The target was the FxLYD domain-containing protein from Pseudomonas.

Target sequence, possibly a single domain of the protein: MRKIVALAAMLLSSVVMADDRLSITDLRVVNVDGNSTVQGYARNETDASFGTTTIVFKVYDGAGNMVGNAVASGVGLGPGESWKFSAVSGQDFKTAKVTSVQIF

Starting antibody Fv, with residues numbered sequentially along each chain: VH: QVQLVQSGAEVKKPGSSVKVSCKASGGSFSKSTTNWVRQAPGQGLEWMGGIIHIYDVPNYAQKFQGRVTITADKSTSTAYMELSSLRSEDTAVYYCARQDNPGLALFGGFDVWGQGTTVTVSS VL: QSVLTQPPSASGTPGQRVTISCSGSSSDSGLNGVNWYQQLPGTAPKLLIYDNNKRPSGVPDRFSGSKSGTSASLAISGLQSEDEADYYCAALNSSPLRWVFGGGIKLTVL

Backbone model:
């Protein structure tokens, strides 16, 4: 189970496995050419390059209803490198939460 | 074993829209991405967009953003591509192609292609 | 925005080994996970190579792929007359997520 650690009193023990490989910051929903889009920065926190990094979001309307998903995928994220991602969806939405990070 | 069968050829007038269907049989529709690739006469292959079926998330080439809509119906294992505001330059063969997405590895090849749908845009 | 560049044509004789190239204009994801497609005249493209060097079931082992830096190559050994076709490379760009095809290369078997 992957998680995003902001600062919460989670189980932030010293040994956080694959979940610590990617930090996501400045997560926001913007409108790009009339389409709701999730933007942010993902940093490779490891000493290894990632082949493909995929981030899946659940997306919600203004009333808080889950209306779908958004997906961002990037290739070639080197050690310590940050990727300015842009996640697409087929839905209009107001907020987003990370639900999955997959690294290949 | 997986097959993709596309709808038949279409002749369209400039300014109209076309919607091409792509029915998949065999394999797992939900664990795949359907991509749309076109080829104008004498030209190369041009990716238009695709749809990740497990999440129903489309993505589009920037050239077609705003004119193309890609959708799917999981109950019939059918993907659709609709191109609006047609021009003569849109005359092409339109292919659908399957991409297997084990674990959302979106870099896999297009391993199965439909037979192509010829769309002719003329007055 | 990324461009995959292929020479417009190549030729060889039966039994020869030929190498077809593909170059990315971007140093990042343009050549990560390179795919190769064969298109015989009047037919849909067929996947020959995925993920740089992997061959799908049913593709003969005389087709092989490789990648070095921003360049990728498709090698065809034991060239046969039925190998006369157009060949395309393709790669996935990541920002934003988009597939890009090279312009294609016509291979003539003399």
């Amino acid at each position: 189970m992957r998680k995003i650690v902001a600062l919460a009193a989670m189980l932030l023990s010293s040994v956080v496995m694959a979940d610590d490989r990617l930090s996501i910051t400045d997560l926001r929903v913007v409108n790009v050419d009339g389409n709701s889009t999730v933007q942010g920065y993902a940093r490779n926190e490891t000493d290894a390059s990632f082949g493909t990094t995929t981030i899946v979001f659940k997306v919600y309307d203004g009333a808080g209803n889950m209306v779908g998903n958004a997906v961002a995928s990037g290739v070639g994220l080197g050690p310590g490198e940050s990727w300015k991602f842009s996640a697409v969806s087929g839905q209009d939405f107001k907020t987003a939460k990370v639900t999955s990070v997959q690294i290949f | 074993q997986v097959q993709l069968v596309q709808s038949g050829a279409e002749v369209k007038k400039p300014g109209s829209s076309v919607k091409v269907s792509c029915k998949a049989s065999g394999g797992s529709f939900s664990k795949s991405t359907t991509n749309w690739v076109r080829q104008a006469p004498g030209q190369g292959l041009e990716w238009m967009g695709g749809i990740i079926h497990i999440y129903d998330v489309p993505n589009y080439a920037q050239k077609f953003q705003g004119r193309v809509t890609i959708t799917a119906d999981k109950s019939t294992s059918t993907a659709y591509m609709e191109l609006s505001s047609l021009r003569s330059e849109d005359t092409a063969v339109y292919y659908c192609a399957r991409q297997d997405n084990p674990g959302l590895a979106l870099f896999g090849g297009f391993d199965v292609w439909g037979q192509g749908t010829t769309v002719t845009v003329s007055s | 925005q990324s461009v995959l560049t292929q020479p417009p044509s190549a030729s060889g004789t039966p039994g020869q080994r030929v190498t077809i190239s593909c170059s990315g204009s971007s140093s990042d994801s343009g050549l990560n996970g390179v795919n190769w497609y064969q298109q015989l005249p009047g037919t849909a493209p067929k996947l020959l190579i995925y993920d740089n060097n992997k061959r799908p079931s049913g593709v003969p082992d005389r087709f092989s792929g490789s990648k070095s830096g921003t360049s990728a190559s498709l090698a065809i050994s034991g060239l046969q007359s039925e190998d006369e076709a157009d060949y395309y490379c393709a790669a996935l760009n990541s920002s934003p997520l988009r597939w890009v095809f090279g312009g294609g290369i016509k291979l003539t078997v003399l």

All structures and outcomes described here came from computation, and none was measured in an experiment.

The first mutant carried p.Ser94Thr in CDR-L3 of VL, where the serine lay against target Gly74 and Val75. It scored far below the starting design, which remained the working design. The mutant could not be placed on the target with confidence. Threonine keeps the hydroxyl but adds a methyl group close to the backbone, so this spot may have had little room for branching.

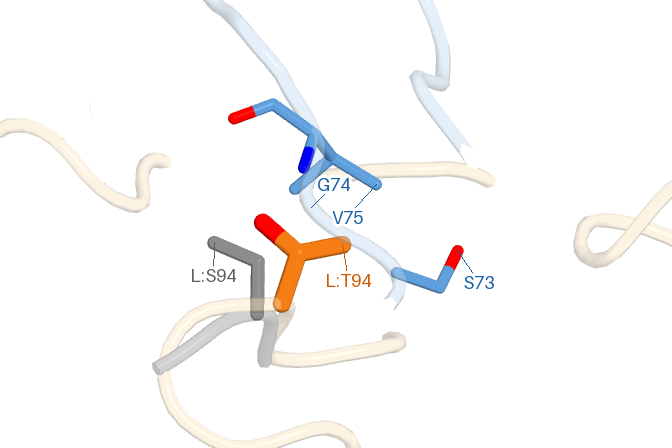
VL p.Ser94Thr is overlaid on the earlier pose near target Ser73, Gly74 and Val75, with the old side chain gray, the new one orange and target residues blue. Throughout, dashed lines are the polar contacts of just the one model drawn; some don't hold up in repeat predictions, and the text doesn't count them.

Next came two VH replacements, p.Pro58Leu in CDR-H2 and p.Leu104Trp in CDR-H3. The proline had rested on target Gly90, while the leucine had touched target Thr54 and Gln102 and formed a backbone hydrogen bond to Thr54. Predicted binding was much weaker, and both were discarded. No reliable pose emerged. Loss of the rigid proline ring or crowding by tryptophan could have been responsible, but their effects could not be separated.

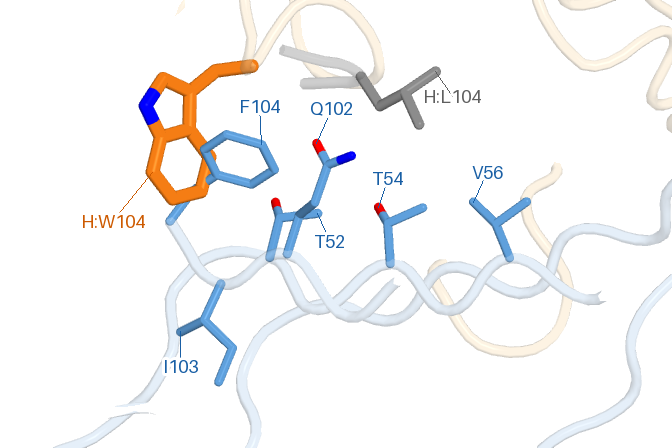
VH p.Leu104Trp is superimposed on the earlier pose, with target residues including Thr54, Gln102 and Phe104.

In CDR-L3, VL p.Leu97His replaced a leucine that sat against target Ser73. This mutant was predicted to bind better and became the working design. The histidine kept that contact and also reached target Val71. Elsewhere, VH Asn59 now met target Val88, VH Leu106 met target Ser73, and VL Pro96 met target Ser86. A flat, partly polar ring may have suited the mixed serine and valine surface, letting neighbouring loops settle closer.

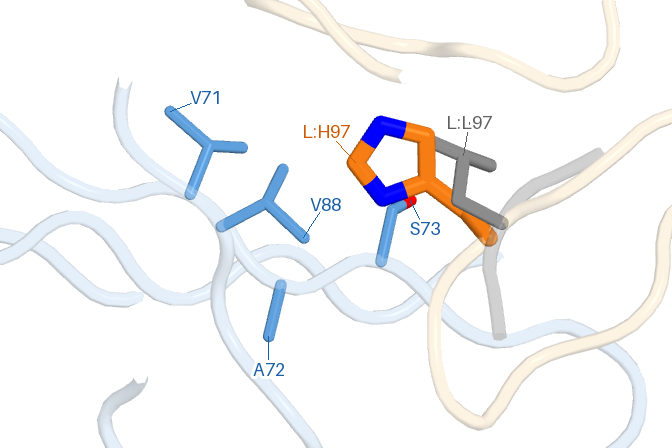
VL p.Leu97His is shown with target Val71, Ala72, Ser73 and Val88.

On that background, VH p.Pro58Gln exchanged the proline beside target Gly90 for a flexible, polar residue. The replacement was predicted to be damaging and was not kept. The glutamine formed a hydrogen bond between its backbone and that of target Ser89, and new bonds linked VH Tyr55 to target Asn69 and VH Gln65 to target Asn35. However, VH Ala105 left target Phe104, and VL Ser94 lost the hydrogen bonds it had made to target Val75 and Trp83 in the working design. The gains around CDR-H2 seemed to cost more across the rest of the interface than they returned.

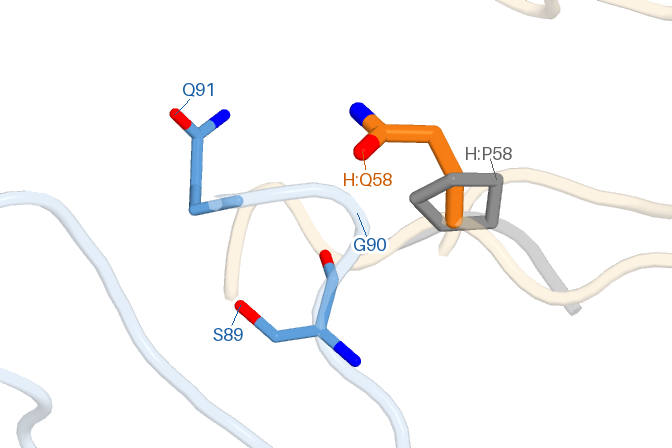
VH p.Pro58Gln appears beside target Ser89, Gly90 and Gln91.

Another mutant combined VH p.Tyr55Phe with VH p.Gly103Arg. The CDR-H2 tyrosine had lain against target Val56 and Asn69, whereas the CDR-H3 glycine had only grazed target Gln102 and Phe104. Together the replacements were predicted to destabilize the complex severely, and neither was retained. The pose was too uncertain for contacts to be read. Removing a hydroxyl and introducing a long, charged side chain were both plausible causes.

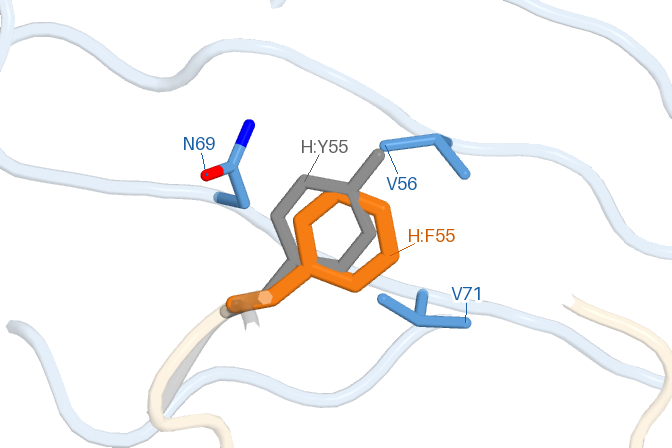
VH p.Tyr55Phe is drawn with target Val56, Asn69 and Val71.

VH p.Leu104Pro altered the leucine that touched target Thr54 and Gln102 and bonded to Thr54 through its backbone. The mutant scored below the working design and was set aside. Proline preserved both packing contacts and added one with target Phe104, but the hydrogen bond disappeared. Proline has no backbone amide hydrogen and restricts loop shape, either of which could have broken a bond worth more than the added packing.

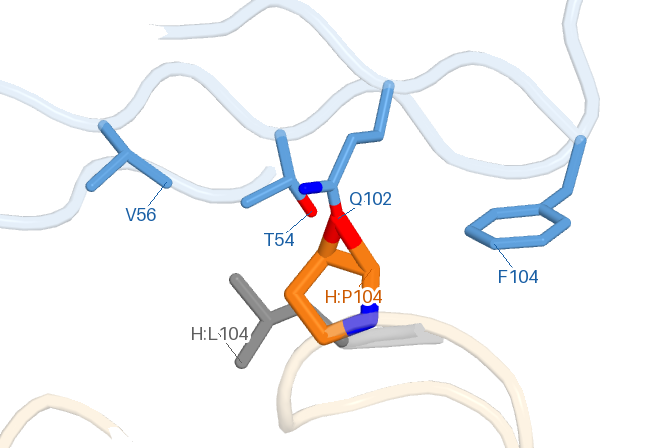
VH p.Leu104Pro is shown among target Thr54, Val56, Gln102 and Phe104.

With VH p.Val57Leu, one carbon was added to a CDR-H2 side chain nestled among target Asn69, Val71 and Val88. The mutant was predicted to bind far worse, so valine stayed. No dependable arrangement of the complex was found. Since both residues are hydrophobic, the likely difficulty was shape, as leucine reaches farther and branches at a different point.

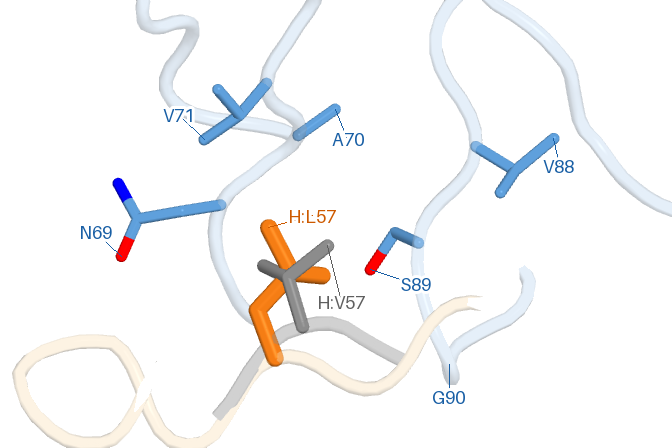
VH p.Val57Leu appears with nearby target residues, including Asn69, Val71 and Val88.

VH p.Tyr55Phe was then made alone, removing just the hydroxyl from the ring that contacted target Val56 and Asn69. Predicted binding was far weaker than for the working design, and the mutant, which lacked a trustworthy pose, was dropped. This replacement was therefore enough to cause a large loss without VH p.Gly103Arg. The hydroxyl appeared to matter, although the tyrosine's packing contacts did not explain why.

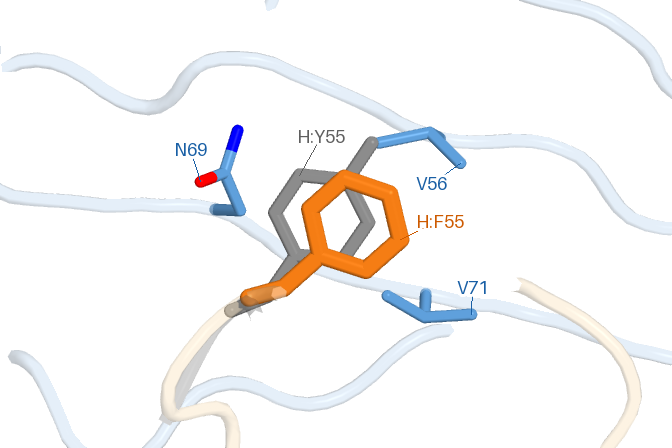
The single replacement VH p.Tyr55Phe is shown near target Val56, Asn69 and Val71.

At the same position, VH p.Tyr55Gly removed the whole side chain that lay on target Val56 and Asn69. It scored far below the working design and was rejected. Its placement on the target was again uncertain. Glycine offers no ring for packing and loosens the backbone. Taken with phenylalanine, it suggested that the site favored a complete tyrosine, polar tip included.

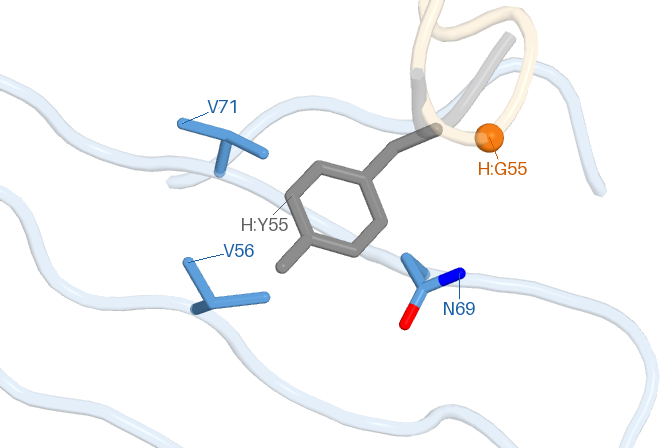
VH p.Tyr55Gly is laid over the earlier pose beside target Val56, Asn69 and Val71.

In CDR-L3, VL p.Asn93Asp put a negative charge on a residue that had only brushed target Ser73. The replacement was predicted to be highly damaging and was not adopted. Aspartate made no consistent target contact, and the adjacent VL Ser94 lost its hydrogen bonds to target Val75 and Trp83. The asparagine may have supported the loop shape that presented its neighbour, which would explain how a marginal contact position could matter so much.

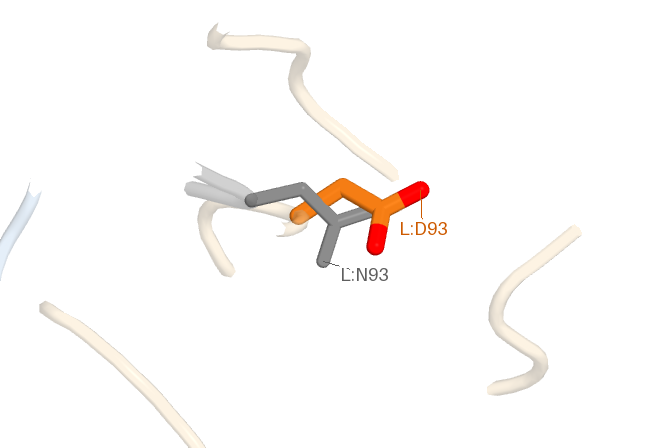
VL p.Asn93Asp is shown with no target residue close enough to be drawn.

VL p.Asn32Met and VL p.Ser95Thr were introduced together. The asparagine, in CDR-L1, had touched target Val75 and Gly76, and the serine, in CDR-L3, had hydrogen-bonded to target Trp83 and the backbone of Lys84. The pair was predicted to weaken binding greatly, leaving the working design unchanged. Methionine held only Val75, while threonine merely skimmed target Trp83, Lys84 and Ser86. VL Ser94 also lost its bond to target Val75, and VL Pro96 lost target Ser86 and Val88, suggesting that CDR-L3 had partly lifted away.

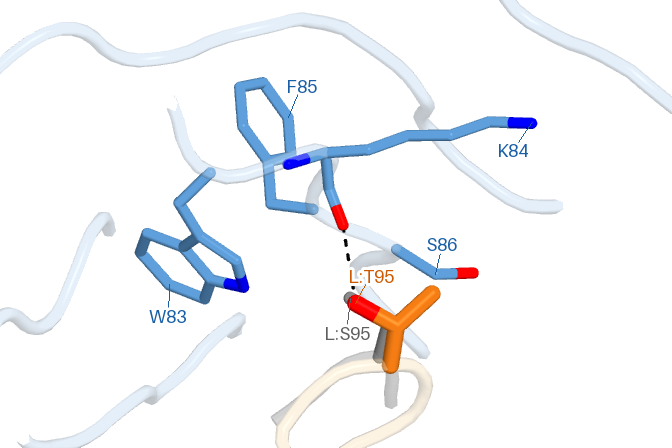
VL p.Ser95Thr, from the double mutant, is drawn with target Trp83, Lys84, Phe85 and Ser86.

The following mutant carried only VL p.Ser95Thr, at the serine bonded to target Trp83 and Lys84. It was predicted to be tolerated, scoring about level with the working design, and was not carried forward. Threonine kept the bond to the Lys84 backbone, presumably through its hydroxyl, but lost the one to Trp83. The preceding loss thus pointed to VL p.Asn32Met or to the combination.

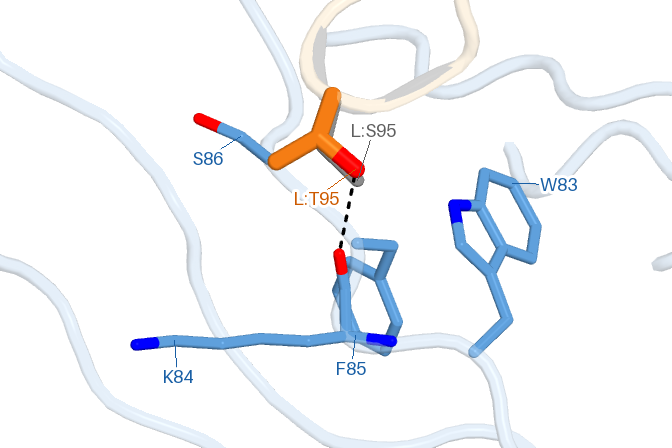
VL p.Ser95Thr alone is drawn with target Trp83, Lys84, Phe85 and Ser86.

VH p.Pro58Ile was paired with VL p.Ser29Asn. The proline had contacted target Gly90, and the CDR-L1 serine had made glancing contact with target Val75. This mutant was predicted to bind much worse and was discarded. Isoleucine formed hydrogen bonds from its backbone to those of target Ser89 and Gly90, while the asparagine found no stable partner on the target. The bonds from VH Tyr55 and Gln65 seen with p.Pro58Gln returned, but VH Ile52, Val57 and Ala105 lost target Val71, Val88 and Phe104, respectively. Extra hydrogen bonds again seemed a poor trade for existing contacts, though neither replacement could be blamed alone.

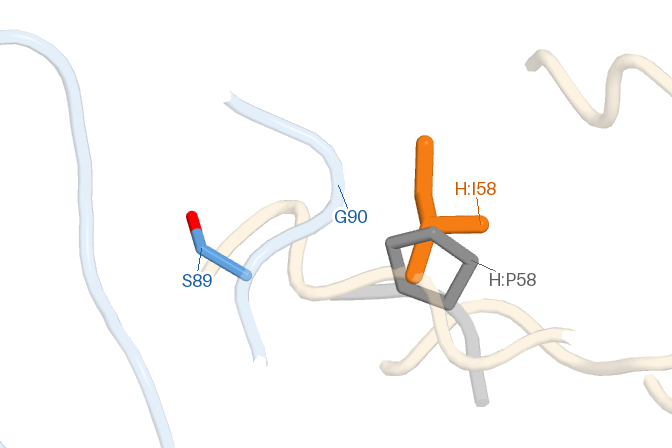
VH p.Pro58Ile appears next to target Ser89 and Gly90.

VH p.Val57Met placed a long, unbranched side chain where valine met target Asn69, Val71 and Val88. It was predicted to destabilize the complex greatly, and valine was retained. No convincing pose was obtained. As with leucine, the result suggested a space fitted to a short side chain, which even flexible methionine could not match.

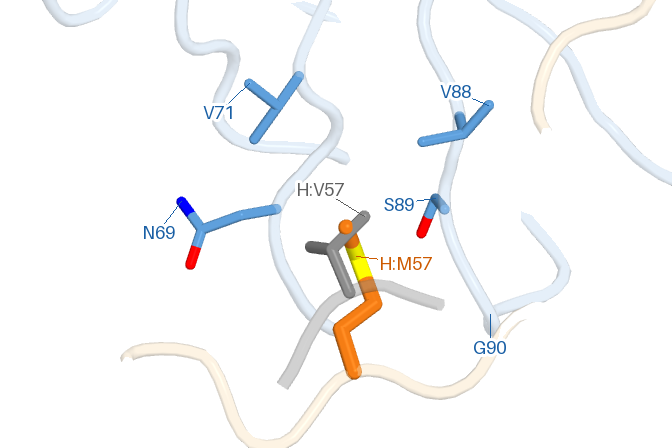
VH p.Val57Met is shown with target Asn69, Val71, Val88, Ser89 and Gly90.

VH p.Phe107Ala in CDR-H3 was combined with VL p.Leu92Pro in CDR-L3. The phenylalanine had pressed against target Thr52 and Phe104, and the leucine had scarcely reached target Val75. Predicted binding was much stronger, and both replacements entered the working design. Proline now sat against Val75, alanine only lightly touched target Thr52 and Val75, and VL His97 lost target Val71. Proline may have stiffened its loop in a useful shape, or removing the bulky ring may have eased the fit. The contacts alone did not explain so large a gain, and neither replacement was tested separately.

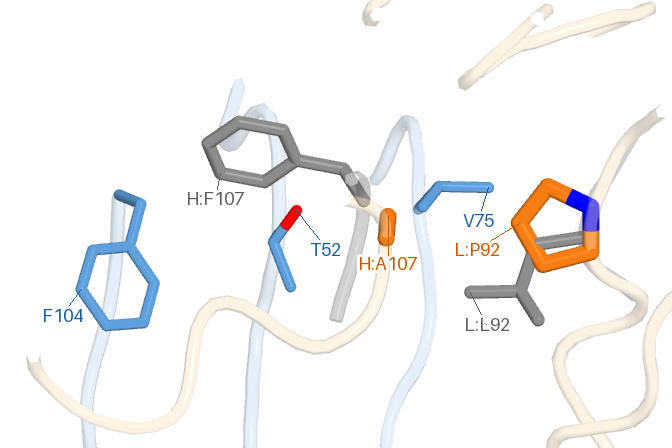
VH p.Phe107Ala and VL p.Leu92Pro are shown with target Thr52, Val75 and Phe104.

That mutant was the best design overall. It carried VH p.Phe107Ala, VL p.Leu92Pro and VL p.Leu97His, scored far above the starting design, and had a confidently predicted interface.

Final design: VH: QVQLVQSGAEVKKPGSSVKVSCKASGGSFSKSTTNWVRQAPGQGLEWMGGIIHIYDVPNYAQKFQGRVTITADKSTSTAYMELSSLRSEDTAVYYCARQDNPGLALAGGFDVWGQGTTVTVSS VL: QSVLTQPPSASGTPGQRVTISCSGSSSDSGLNGVNWYQQLPGTAPKLLIYDNNKRPSGVPDRFSGSKSGTSASLAISGLQSEDEADYYCAAPNSSPHRWVFGGGIKLTVL

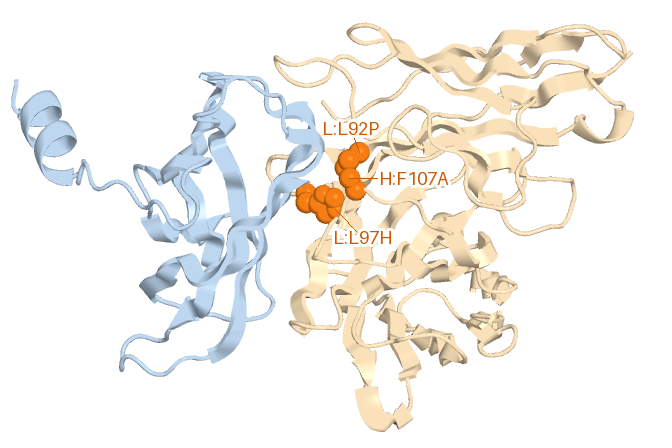
The whole final complex is shown with the target pale blue, the binder pale orange and the side chains that differ from the start as orange spheres.

The predictions favored a binder that fitted closely against the target's strands. In VH, that meant tyrosine with its hydroxyl at position 55, facing target Val56 and Asn69, and a compact valine at 57, joining VH Ile52 on target Val71. Proline was preferred at VH 58 beside target Gly90, as was leucine at VH 104, with its backbone bond to target Thr54.

In VL, the predictions favored histidine at 97 against target Ser73, a small serine at 94 bonded to target Val75 and Trp83, and serine or threonine at 95 for the backbone of target Lys84. Asparagine was preferred at VL 93 and, less certainly, at VL 32. Proline at VL 92 and alanine at VH 107 were predicted to be advantageous as a pair. The changes to avoid, on these predictions, were lengthening VH 57, trimming VH 55, branching VL 94, placing a negative charge at VL 93, and gaining hydrogen bonds near VH 58 at the expense of contacts elsewhere.